The target is a DUF4352 domain-containing protein from an unclassified Paenibacillus.

Target sequence: MITEVGQTITTKNFKLTVESLDKPKGNDYVKPSEGNEFVEIGIILENISSKDYMVSSMLMFNAYQDSFSINEDLMAHTLDSQVGTMDGALAAGKKIRGKLAYQLPKDWKELEINTDFTVLSFSSDGEIKIVLQNK

Starting minibinder sequence: DDPGLTPIDKFLIDLVIEALKPRLKILGPKNRYILMARIHQQVGEQTGNPKVVEKAKEYLRKAAEV

A model of the two together, with the target as the first chain:
Amino acid sequence: MITEVGQTITTKNFKLTVESLDKPKGNDYVKPSEGNEFVEIGIILENISSKDYMVSSMLMFNAYQDSFSINEDLMAHTLDSQVGTMDGALAAGKKIRGKLAYQLPKDWKELEINTDFTVLSFSSDGEIKIVLQNK
Amino acid sequence: DDPGLTPIDKFLIDLVIEALKPRLKILGPKNRYILMARIHQQVGEQTGNPKVVEKAKEYLRKAAEV
């Protein structure tokens, strides 16, 4: 389980690092609703196996805000054209870097992101829990 | 091309689609329709345009048919 930014967890076939947590302000067109904030989580996923995979962020990551199931905020992905998504080929020995983006109430306590490797490998890698606290 | 979409609705939809293009590219047809539905839902809620939200429902119906 990852509980802090900068931590890495290693499974049989993957290494996952939570690289960052950022709270971008937005712009005139894309901004959080009153009382909310954007939260972006930077992730590095490394394939330490000899097999190739295709990573889909929509299928792989399941998020919860204070135990309530949430979806990503899709408009927040427009805020930085250099920010990639966690989507694409992940060849043996290679890495993919991207961000997950959410809109949360400013008083949120806990963001949980479950990474489900079974959608990639049908394997014993299972799930990794990322559980981050606000502030 | 859809009646009821304003220029700002279309601009925001296109902007989100471009940001999520790698995600859309690797999805199968059912999940691509679901993601298109989510995009239209969020834009329609942002701009307050119920016709954009109706388009989201059309994409969900297409997803159910796959």
């Amino acid at each position: 389980m990852i509980t802090e930014v900068g931590q890495t967890i290693t499974t049989k076939n993957f290494k996952l690092t939570v690289e960052s947590l950022d709270k971008p302000k937005g712009n005139d067109y894309v901004k959080p609703s009153e009382g909310n904030e954007f939260v972006e989580i930077g992730i590095i996923l490394e394939n330490i196996s000899s097999k190739d995979y295709m990573v889909s962020s929509m299928l792989m990551f399941n998020a919860y805000q204070d135990s309530f199931s949430i979806n990503e905020d899709l408009m927040a992905h427009t805020l930085d054209s250099q920010v990639g998504t966690m989507d694409g080929a992940l060849a043996a020995g290679k890495k993919i870097r991207g961000k997950l983006a959410y809109q949360l109430p400013k008083d949120w306590k806990e963001l949980e992101i479950n990474t489900d490797f079974t959608v990639l490998s049908f394997s014993s890698d299972g799930e990794i829990k990322i559980v981050l606290q606000n502030k | 091309d859809d009646p009821g979409l304003t220029p700002i609705d279309k601009f925001l939809i296109d902007l989100v689609i471009e940001a999520l293009k790698p995600r859309l590219k690797i999805l199968g047809p059912k999940n691509r329709y679901i993601l298109m539905a989510r995009i239209h839902q969020q834009v329609g809620e942002q701009t307050g345009n119920p016709k954009v939200v109706e388009k989201a429902k059309e994409y969900l119906r297409k997803a159910a048919e796959v």

All the structures and binding outcomes here are computed predictions, and none comes from an assay.

We begin by changing the binder's Pro22 to Leu and Leu35 to Phe, and the modelled interaction gets weaker. Leu22 rests against target Asp87, which the proline only grazed. Phe35 keeps the contact with target Leu74 and adds Met58, while binder Ala19 loses target His77. Either larger side chain could be responsible, and the starting design remains the parent, the best design so far.

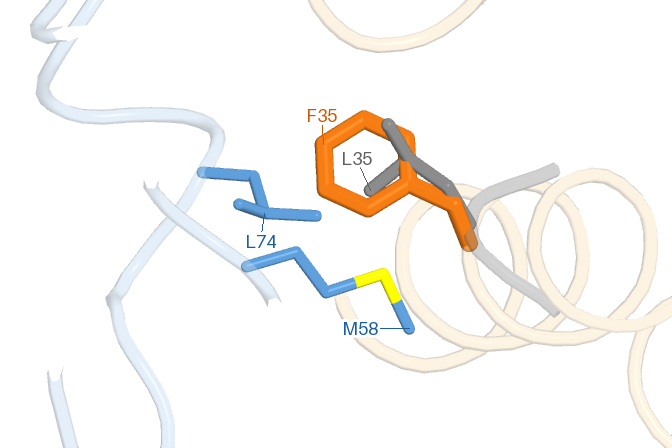
Leu35 to Phe beside target Met58 and Leu74, with the old side chain in gray, the new one in orange and target residues in blue. Only one of the repeated predictions is pictured each time, with dashes for its possible hydrogen bonds; the text follows the consensus of the predictions, so the two can differ.

Round two takes Leu12 to Ala and Arg23 to Tyr. Computed binding drops sharply, and the variant cannot be placed reliably on the target. In the parent, Leu12 leans on target Met75, while Arg23 hydrogen-bonds to target Ser57 and His77 and forms salt bridges with Glu72 and Asp87. A rigid, neutral ring may fit that polar site poorly, though shrinking Leu12 could also contribute.

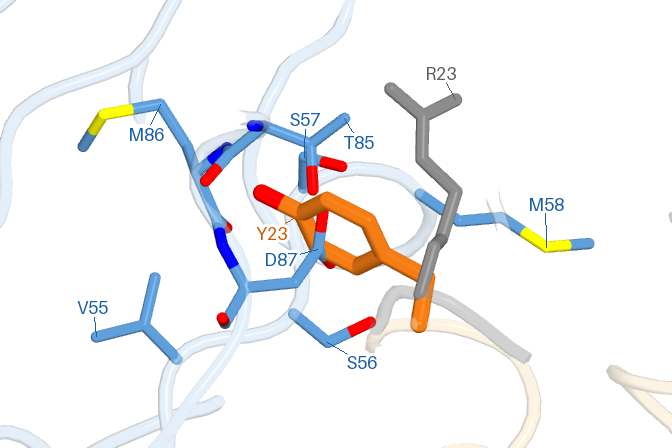
Arg23 to Tyr, overlaid on the earlier design's pose, near target Ser57, Met58, Thr85 and Asp87.

Next come Pro22 to Thr and Ile26 to Val, and this design is predicted to bind better. Thr22 makes fuller contact with target Asp87, and Val26 keeps the isoleucine's partners, target Met54, Ser56 and Asp87. Threonine restores the backbone NH that proline lacks in the first helix and puts a small polar group near an acid, which may explain the gain. Both mutations are carried forward.

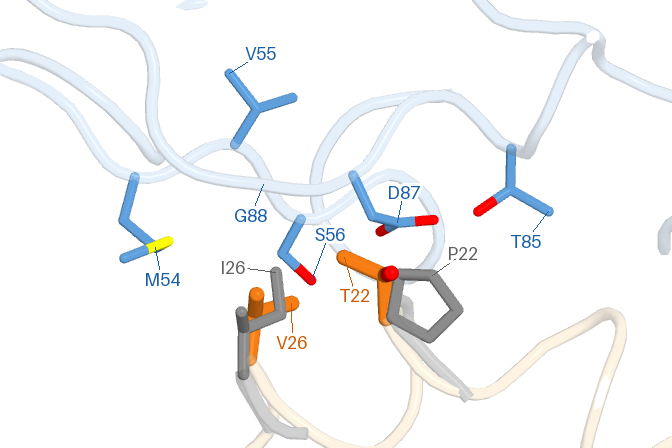
Ile26 to Val and Pro22 to Thr, with target Met54, Ser56, Thr85 and Asp87.

Leu27 to Tyr with Ile34 to Val is disfavored by the calculation. Both positions still touch target Met58. From the loop between the binder's helices, Tyr27 adds hydrogen bonds to target Ser56, Asp87 and the Met58 backbone, but binder Val26 loses Ser56. New hydrogen bonds need not pay off, since polar groups must shed water to form them. The parent stays.

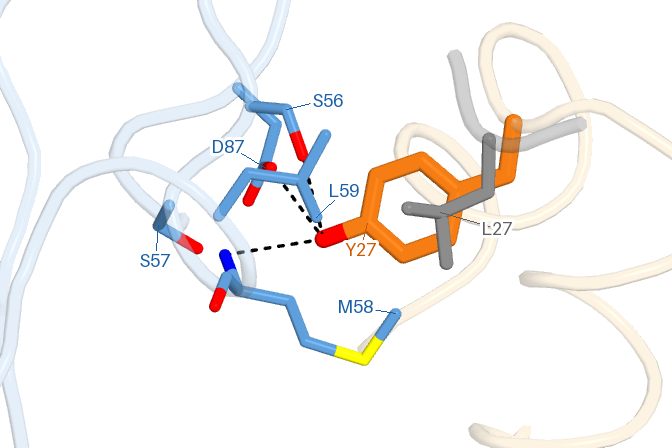
Leu27 to Tyr among target Ser56, Met58 and Asp87.

In round five, Leu35 to Phe is paired with Gln42 to Ala, and the design is much less likely to bind, by the model. Phe35 still meets target Leu74. Gln42, on the second helix, hydrogen-bonded to target Asp73 and the Leu74 backbone, whereas alanine keeps only the contact with Met75. Losing that polar anchor is a plausible cause, although Phe35 also appeared in a weaker design earlier.

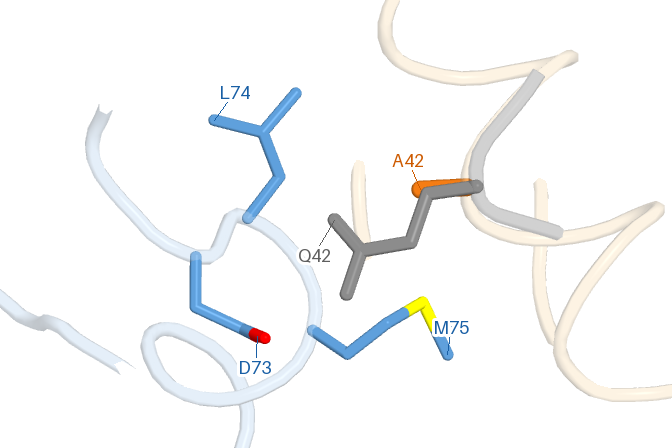
Gln42 to Ala next to target Asp73, Leu74 and Met75.

With Ile39 to Tyr and Gln46 to Trp, the modelled interaction gets far weaker. Tyr39 presses on target Leu74, which isoleucine hardly reached, and Trp46 adds target Lys31 to the existing Met75 contact. On the other helix, binder Val16 loses target Thr78. The large rings may shift how the binder sits, but the contacts do not clearly account for such a drop.

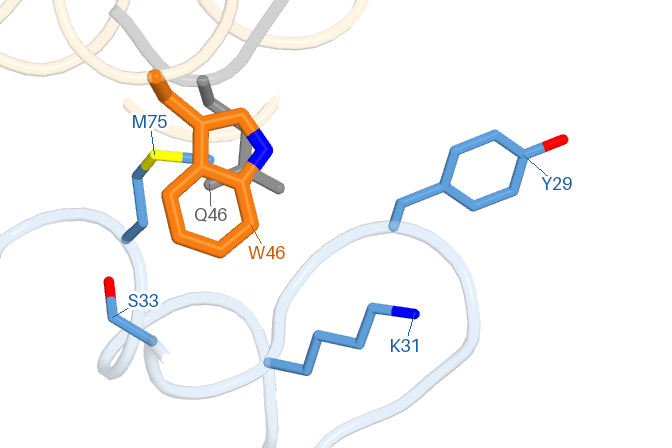
Gln46 to Trp near target Tyr29, Lys31 and Met75.

Round seven changes Thr22 to Pro, Val26 to Ile and Gln41 to Leu. Computed binding goes down. Pro22 again only skims target Thr85 and Asp87, Ile26 has the same partners as valine, and position 41 makes no lasting contact with either side chain. This largely undoes round three and supports that result, with Leu41 as a complication.

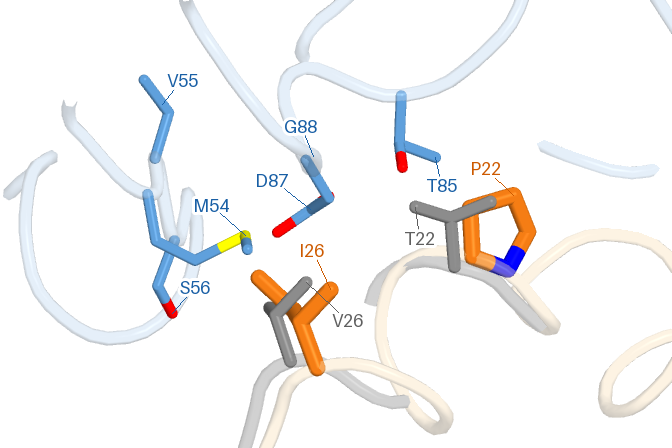
Val26 to Ile and Thr22 to Pro, with target Met54, Ser56, Thr85 and Asp87.

Changing Arg23 to His and Arg38 to Met leaves predicted binding about the same. His23 keeps the hydrogen bond to target Ser57 and the contact with Asp87, but gives up the salt bridges. Met38 settles against target Asn71 and Leu74, which arginine only brushed. Either the salt bridges are dispensable or the methionine makes up for them. Neither mutation is kept.

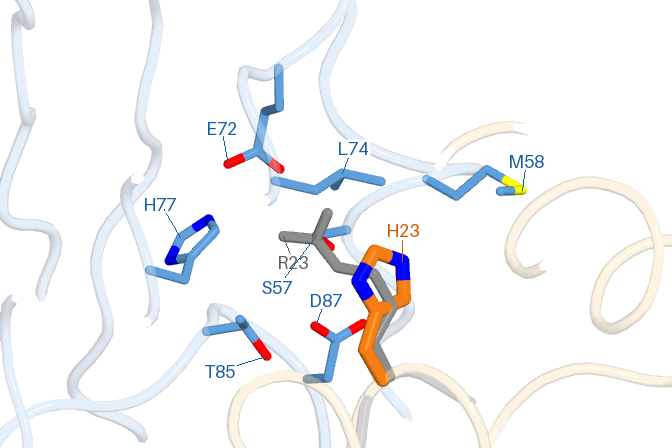
Arg23 to His, surrounded by target Ser57, Glu72, His77 and Asp87.

Then we have Leu20 to Asn and Arg38 to Gln, a pair favored by the calculation. Leu20 lay against target Leu74 and His77; Asn20 lets go of His77 but hydrogen-bonds to the Leu74 backbone. Gln38, like the arginine, stays on the fringe. Binder Arg23 gains a hydrogen bond to target His77, and binder Gln42 trades its bond to target Asp73 for one to the Glu72 backbone. This rearranged polar network may be the benefit, and the variant becomes the parent.

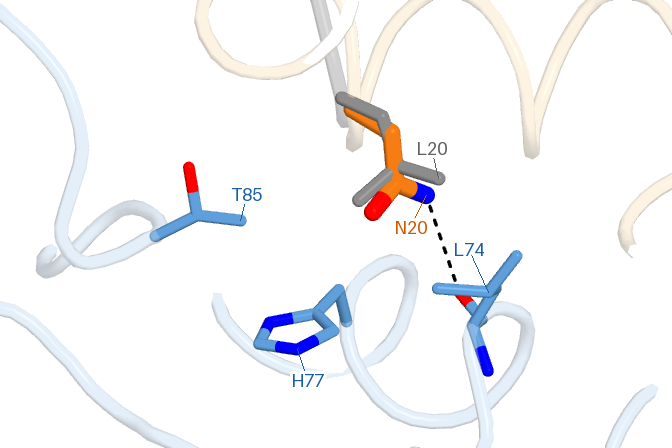
Leu20 to Asn beside target Leu74, His77 and Thr85.

Round ten brings Leu5 to Phe, Ile13 to Val and Gln46 to His. The modelled interaction gets stronger. Positions 5 and 13 have no persistent target contact before or after. His46 stays against target Met75 and hydrogen-bonds to the Tyr29 backbone, as Gln46 did in the starting design but not in the parent. Binder Phe11 now meets target Tyr29, and binder Leu12 regains Met75. This end of the interface seems better seated, though no one mutation can take the credit. All three are carried forward.

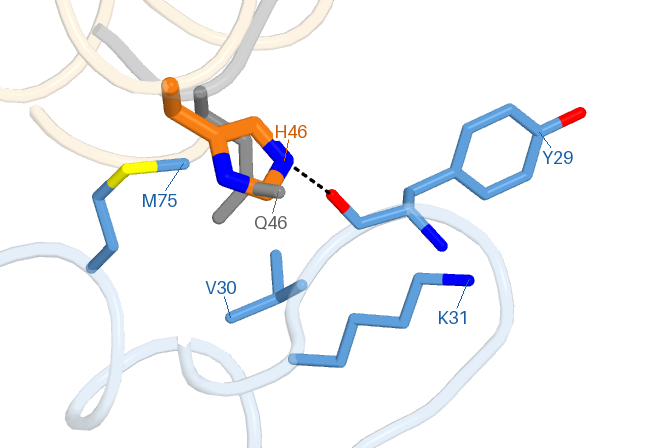
Gln46 to His with target Tyr29, Val30, Lys31 and Met75.

After Leu15 to Ile, Leu27 to Gln and Gln38 to Ala, computed binding hardly moves. Ile15 keeps target Thr78, Gln27 keeps target Met58 and adds a hydrogen bond to Ser56, and Ala38 remains peripheral. These positions appear to have some latitude, and again an extra hydrogen bond from position 27 comes with no net gain. We keep the parent.

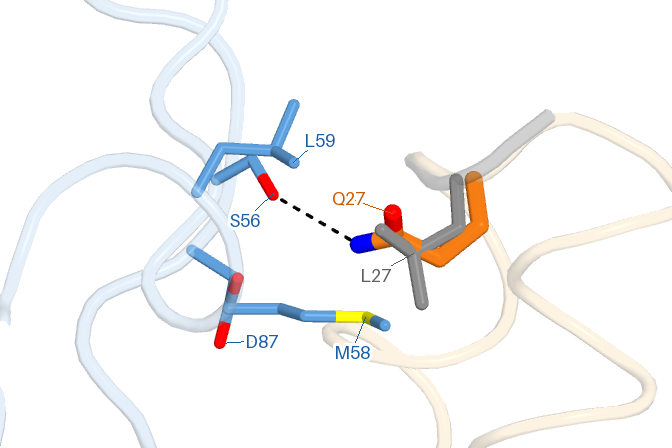
Leu27 to Gln near target Ser56, Met58 and Asp87.

Round twelve combines Asn20 to Gln, Leu35 to Tyr and Gln42 to Ile, and is predicted to bind far worse. The longer Gln20 loses the hydrogen bond to the target Leu74 backbone, and Tyr35 reaches target Met58 as well as Leu74. Ile42 still touches target Asp73 and Met75 but cannot make glutamine's bonds to the Glu72 and Leu74 backbone. As in round five, losing Gln42 coincides with a ring at position 35, so the two effects cannot be separated.

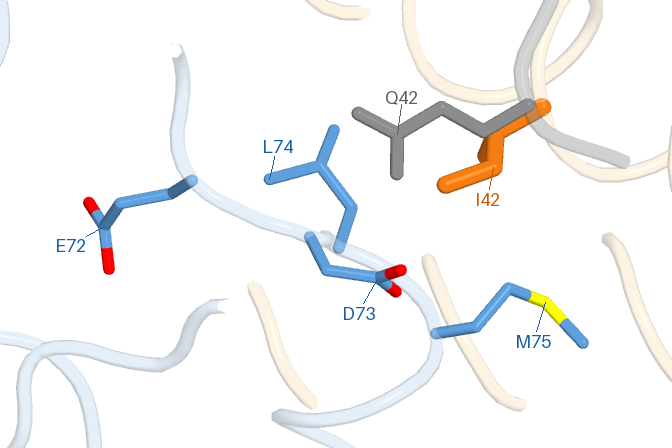
Gln42 to Ile against target Glu72, Asp73, Leu74 and Met75.

Asn20 to Leu with Gln38 to Arg makes no real difference to the modelled interaction. Leu20 exchanges the hydrogen bond to target Leu74 for renewed contact with His77, and Arg38 stays at the edge. Binder Arg23 swaps its bond to target His77 for a salt bridge with Asp87. This reverses round nine, so that gain seems to depend on the surrounding sequence. The parent is unchanged.

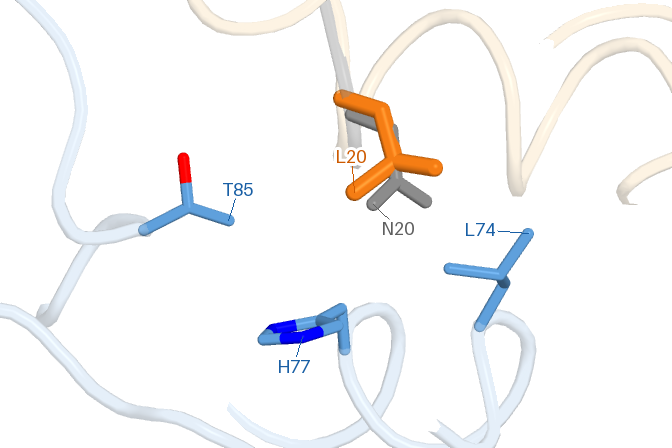
Asn20 to Leu beside target Leu74, His77 and Thr85.

Now Phe11 goes to Ile and Ala19 to Leu, and computed binding falls steeply. Ile11 loses the contact that the aromatic ring made with target Tyr29. Ala19 sat against target His77 and Thr78, while Leu19 meets Thr78 and Ser81 instead. Binder Val16 loses target Thr78, and binder Asn20 loses target Leu74 altogether. The leucine may wedge the first helix away, on top of any cost at position 11.

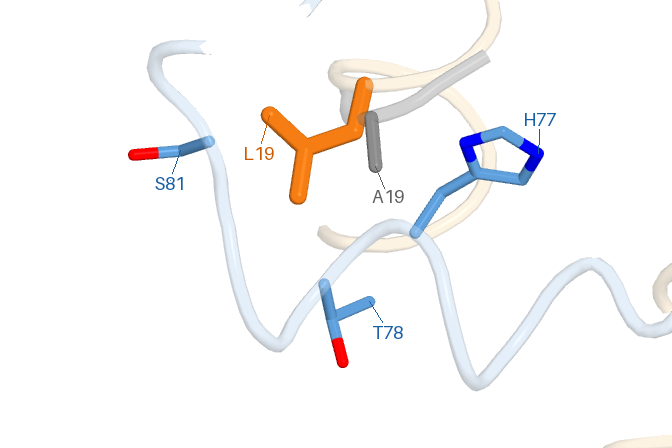
Ala19 to Leu facing target His77, Thr78 and Ser81.

In round fifteen, Gln38 to Trp and Val43 to Phe are strongly disfavored by the calculation. Trp38 spreads over target Asn71, Glu72 and Leu74, and Phe43 takes over valine's contact with target Met75. Meanwhile binder Leu12 and Gln42 both lose Met75, and binder Phe11 loses target Tyr29. The added bulk probably displaces neighbors that already fitted well.

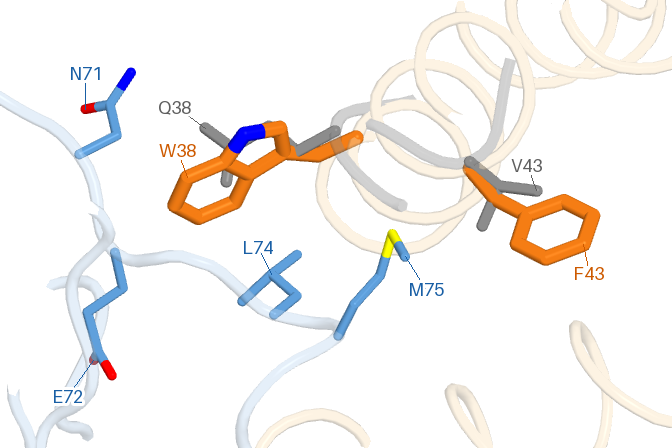
Gln38 to Trp and Val43 to Phe, with target Asn71, Glu72, Leu74 and Met75.

For Val26 to Ile with Gln38 to Arg, predicted binding holds level, and the parent stays. Ile26 meets target Met54, Ser56 and Asp87 just as valine does, and Arg38 again makes only glancing contact. Since isoleucine is tolerated here, Thr22 looks the likelier source of the gain in round three.

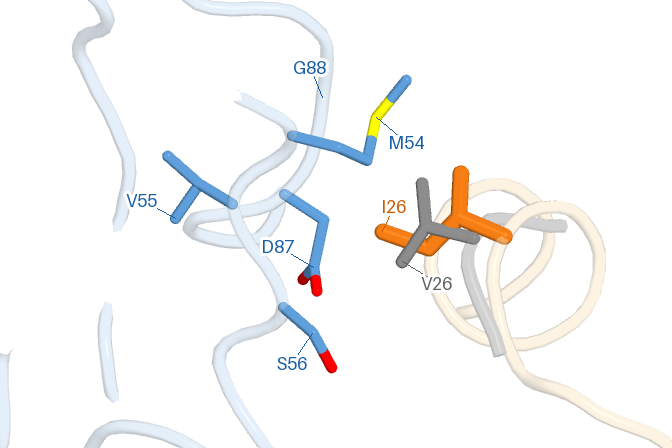
Val26 to Ile with target Met54, Ser56 and Asp87.

Leu12 to Ile and Ile34 to Val give a design about as likely to bind as the parent, by the model, and are not kept. Ile12 holds on to target Tyr29 but loses Met75, and Val34 still touches target Met58. Modest hydrophobic swaps seem acceptable here, which points to Tyr27 as the likelier liability in round four.

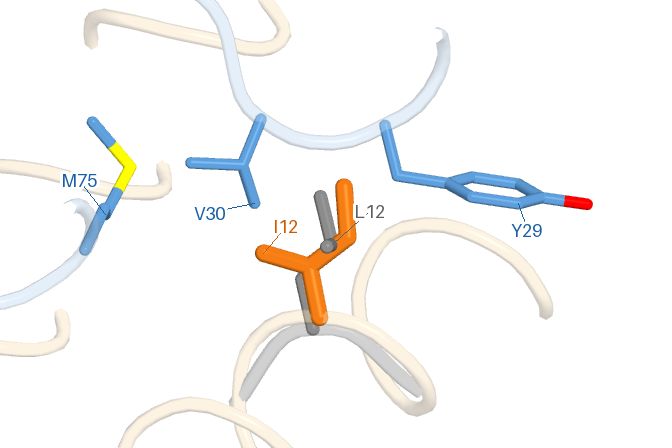
Leu12 to Ile near target Tyr29, Val30 and Met75.

Round eighteen changes Val13 to Ile and Asn20 to Leu, and computed binding is essentially unchanged. Position 13 remains off the interface, and Leu20 once more lies against target Leu74 and His77 without the backbone hydrogen bond. Leucine and asparagine appear to be comparable solutions in this setting, so the parent stands.

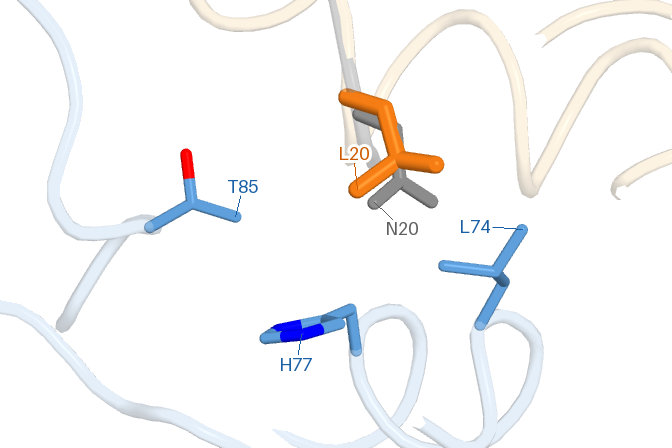
Asn20 to Leu with target Leu74, His77 and Thr85.

With Thr22 to Ile, Val26 to Ile and His46 to Glu, the design is predicted to bind worse. Ile22 and Ile26 keep their target partners, although position 22 now offers no hydroxyl near target Asp87. Glu46 still touches target Met75 but loses the hydrogen bond to the Tyr29 backbone, perhaps because a carboxylate cannot donate one. Ile26 was tolerated before, so suspicion falls on positions 22 and 46.

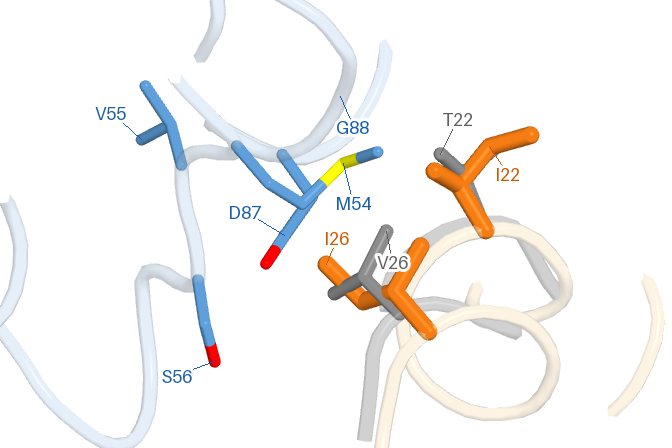
Val26 to Ile and Thr22 to Ile, with target Met54, Ser56 and Asp87.

The best design overall is the one from round ten, which has a confidently modelled interface and is predicted to bind far better than the start. It carries Leu5 to Phe, Ile13 to Val, Leu20 to Asn, Pro22 to Thr, Ile26 to Val, Arg38 to Gln and Gln46 to His.

Its sequence is: DDPGFTPIDKFLVDLVIEANKTRLKVLGPKNRYILMAQIHQQVGEHTGNPKVVEKAKEYLRKAAEV

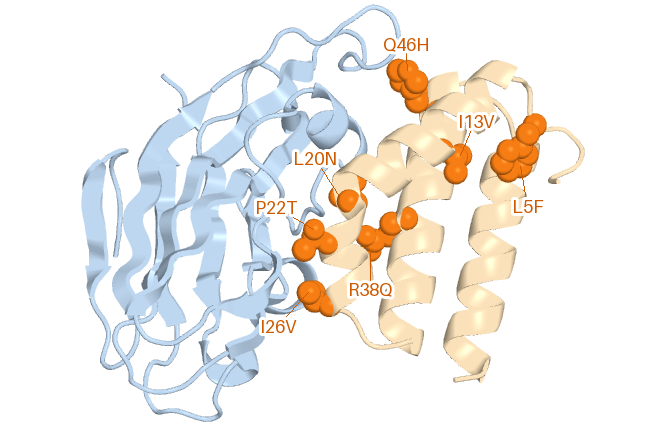
The whole final complex, with the target in pale blue, the binder in pale orange and side chains that differ from the start as orange spheres.

So what does this target want? The predictions favor a close, mostly aliphatic fit around its Leu74, Met75, His77 and Thr78, supplied by binder Leu12, Leu15, Val16, Leu35 and Val43, with a small alanine at 19. On one side, binder Phe11 meets target Tyr29. On the other, valine or isoleucine at 26 covers target Met54 and Ser56, and binder Leu27, Asn31 and Ile34 meet target Met58.

Among polar residues, they favor glutamine at binder position 42 to bond with the target backbone at Glu72 and Leu74, histidine at 46 for the Tyr29 backbone, and threonine at 22 beside Asp87. Position 23 suits a hydrogen-bond partner for target Ser57, either arginine or possibly histidine. Position 20 accepts asparagine or leucine, and position 38 is fairly permissive.

The calculations disfavor designs that lose Gln42, enlarge Ala19, put proline or a larger hydrophobic residue at 22, or place glutamate at 46. They also disfavor those that introduce phenylalanine, tyrosine or tryptophan at 23, 27, 35, 38, 39, 43 or 46. Each of these warnings comes from mutations made in combination, but together they suggest that preserving the fit and the backbone hydrogen bonds matters more than adding contact through bulk.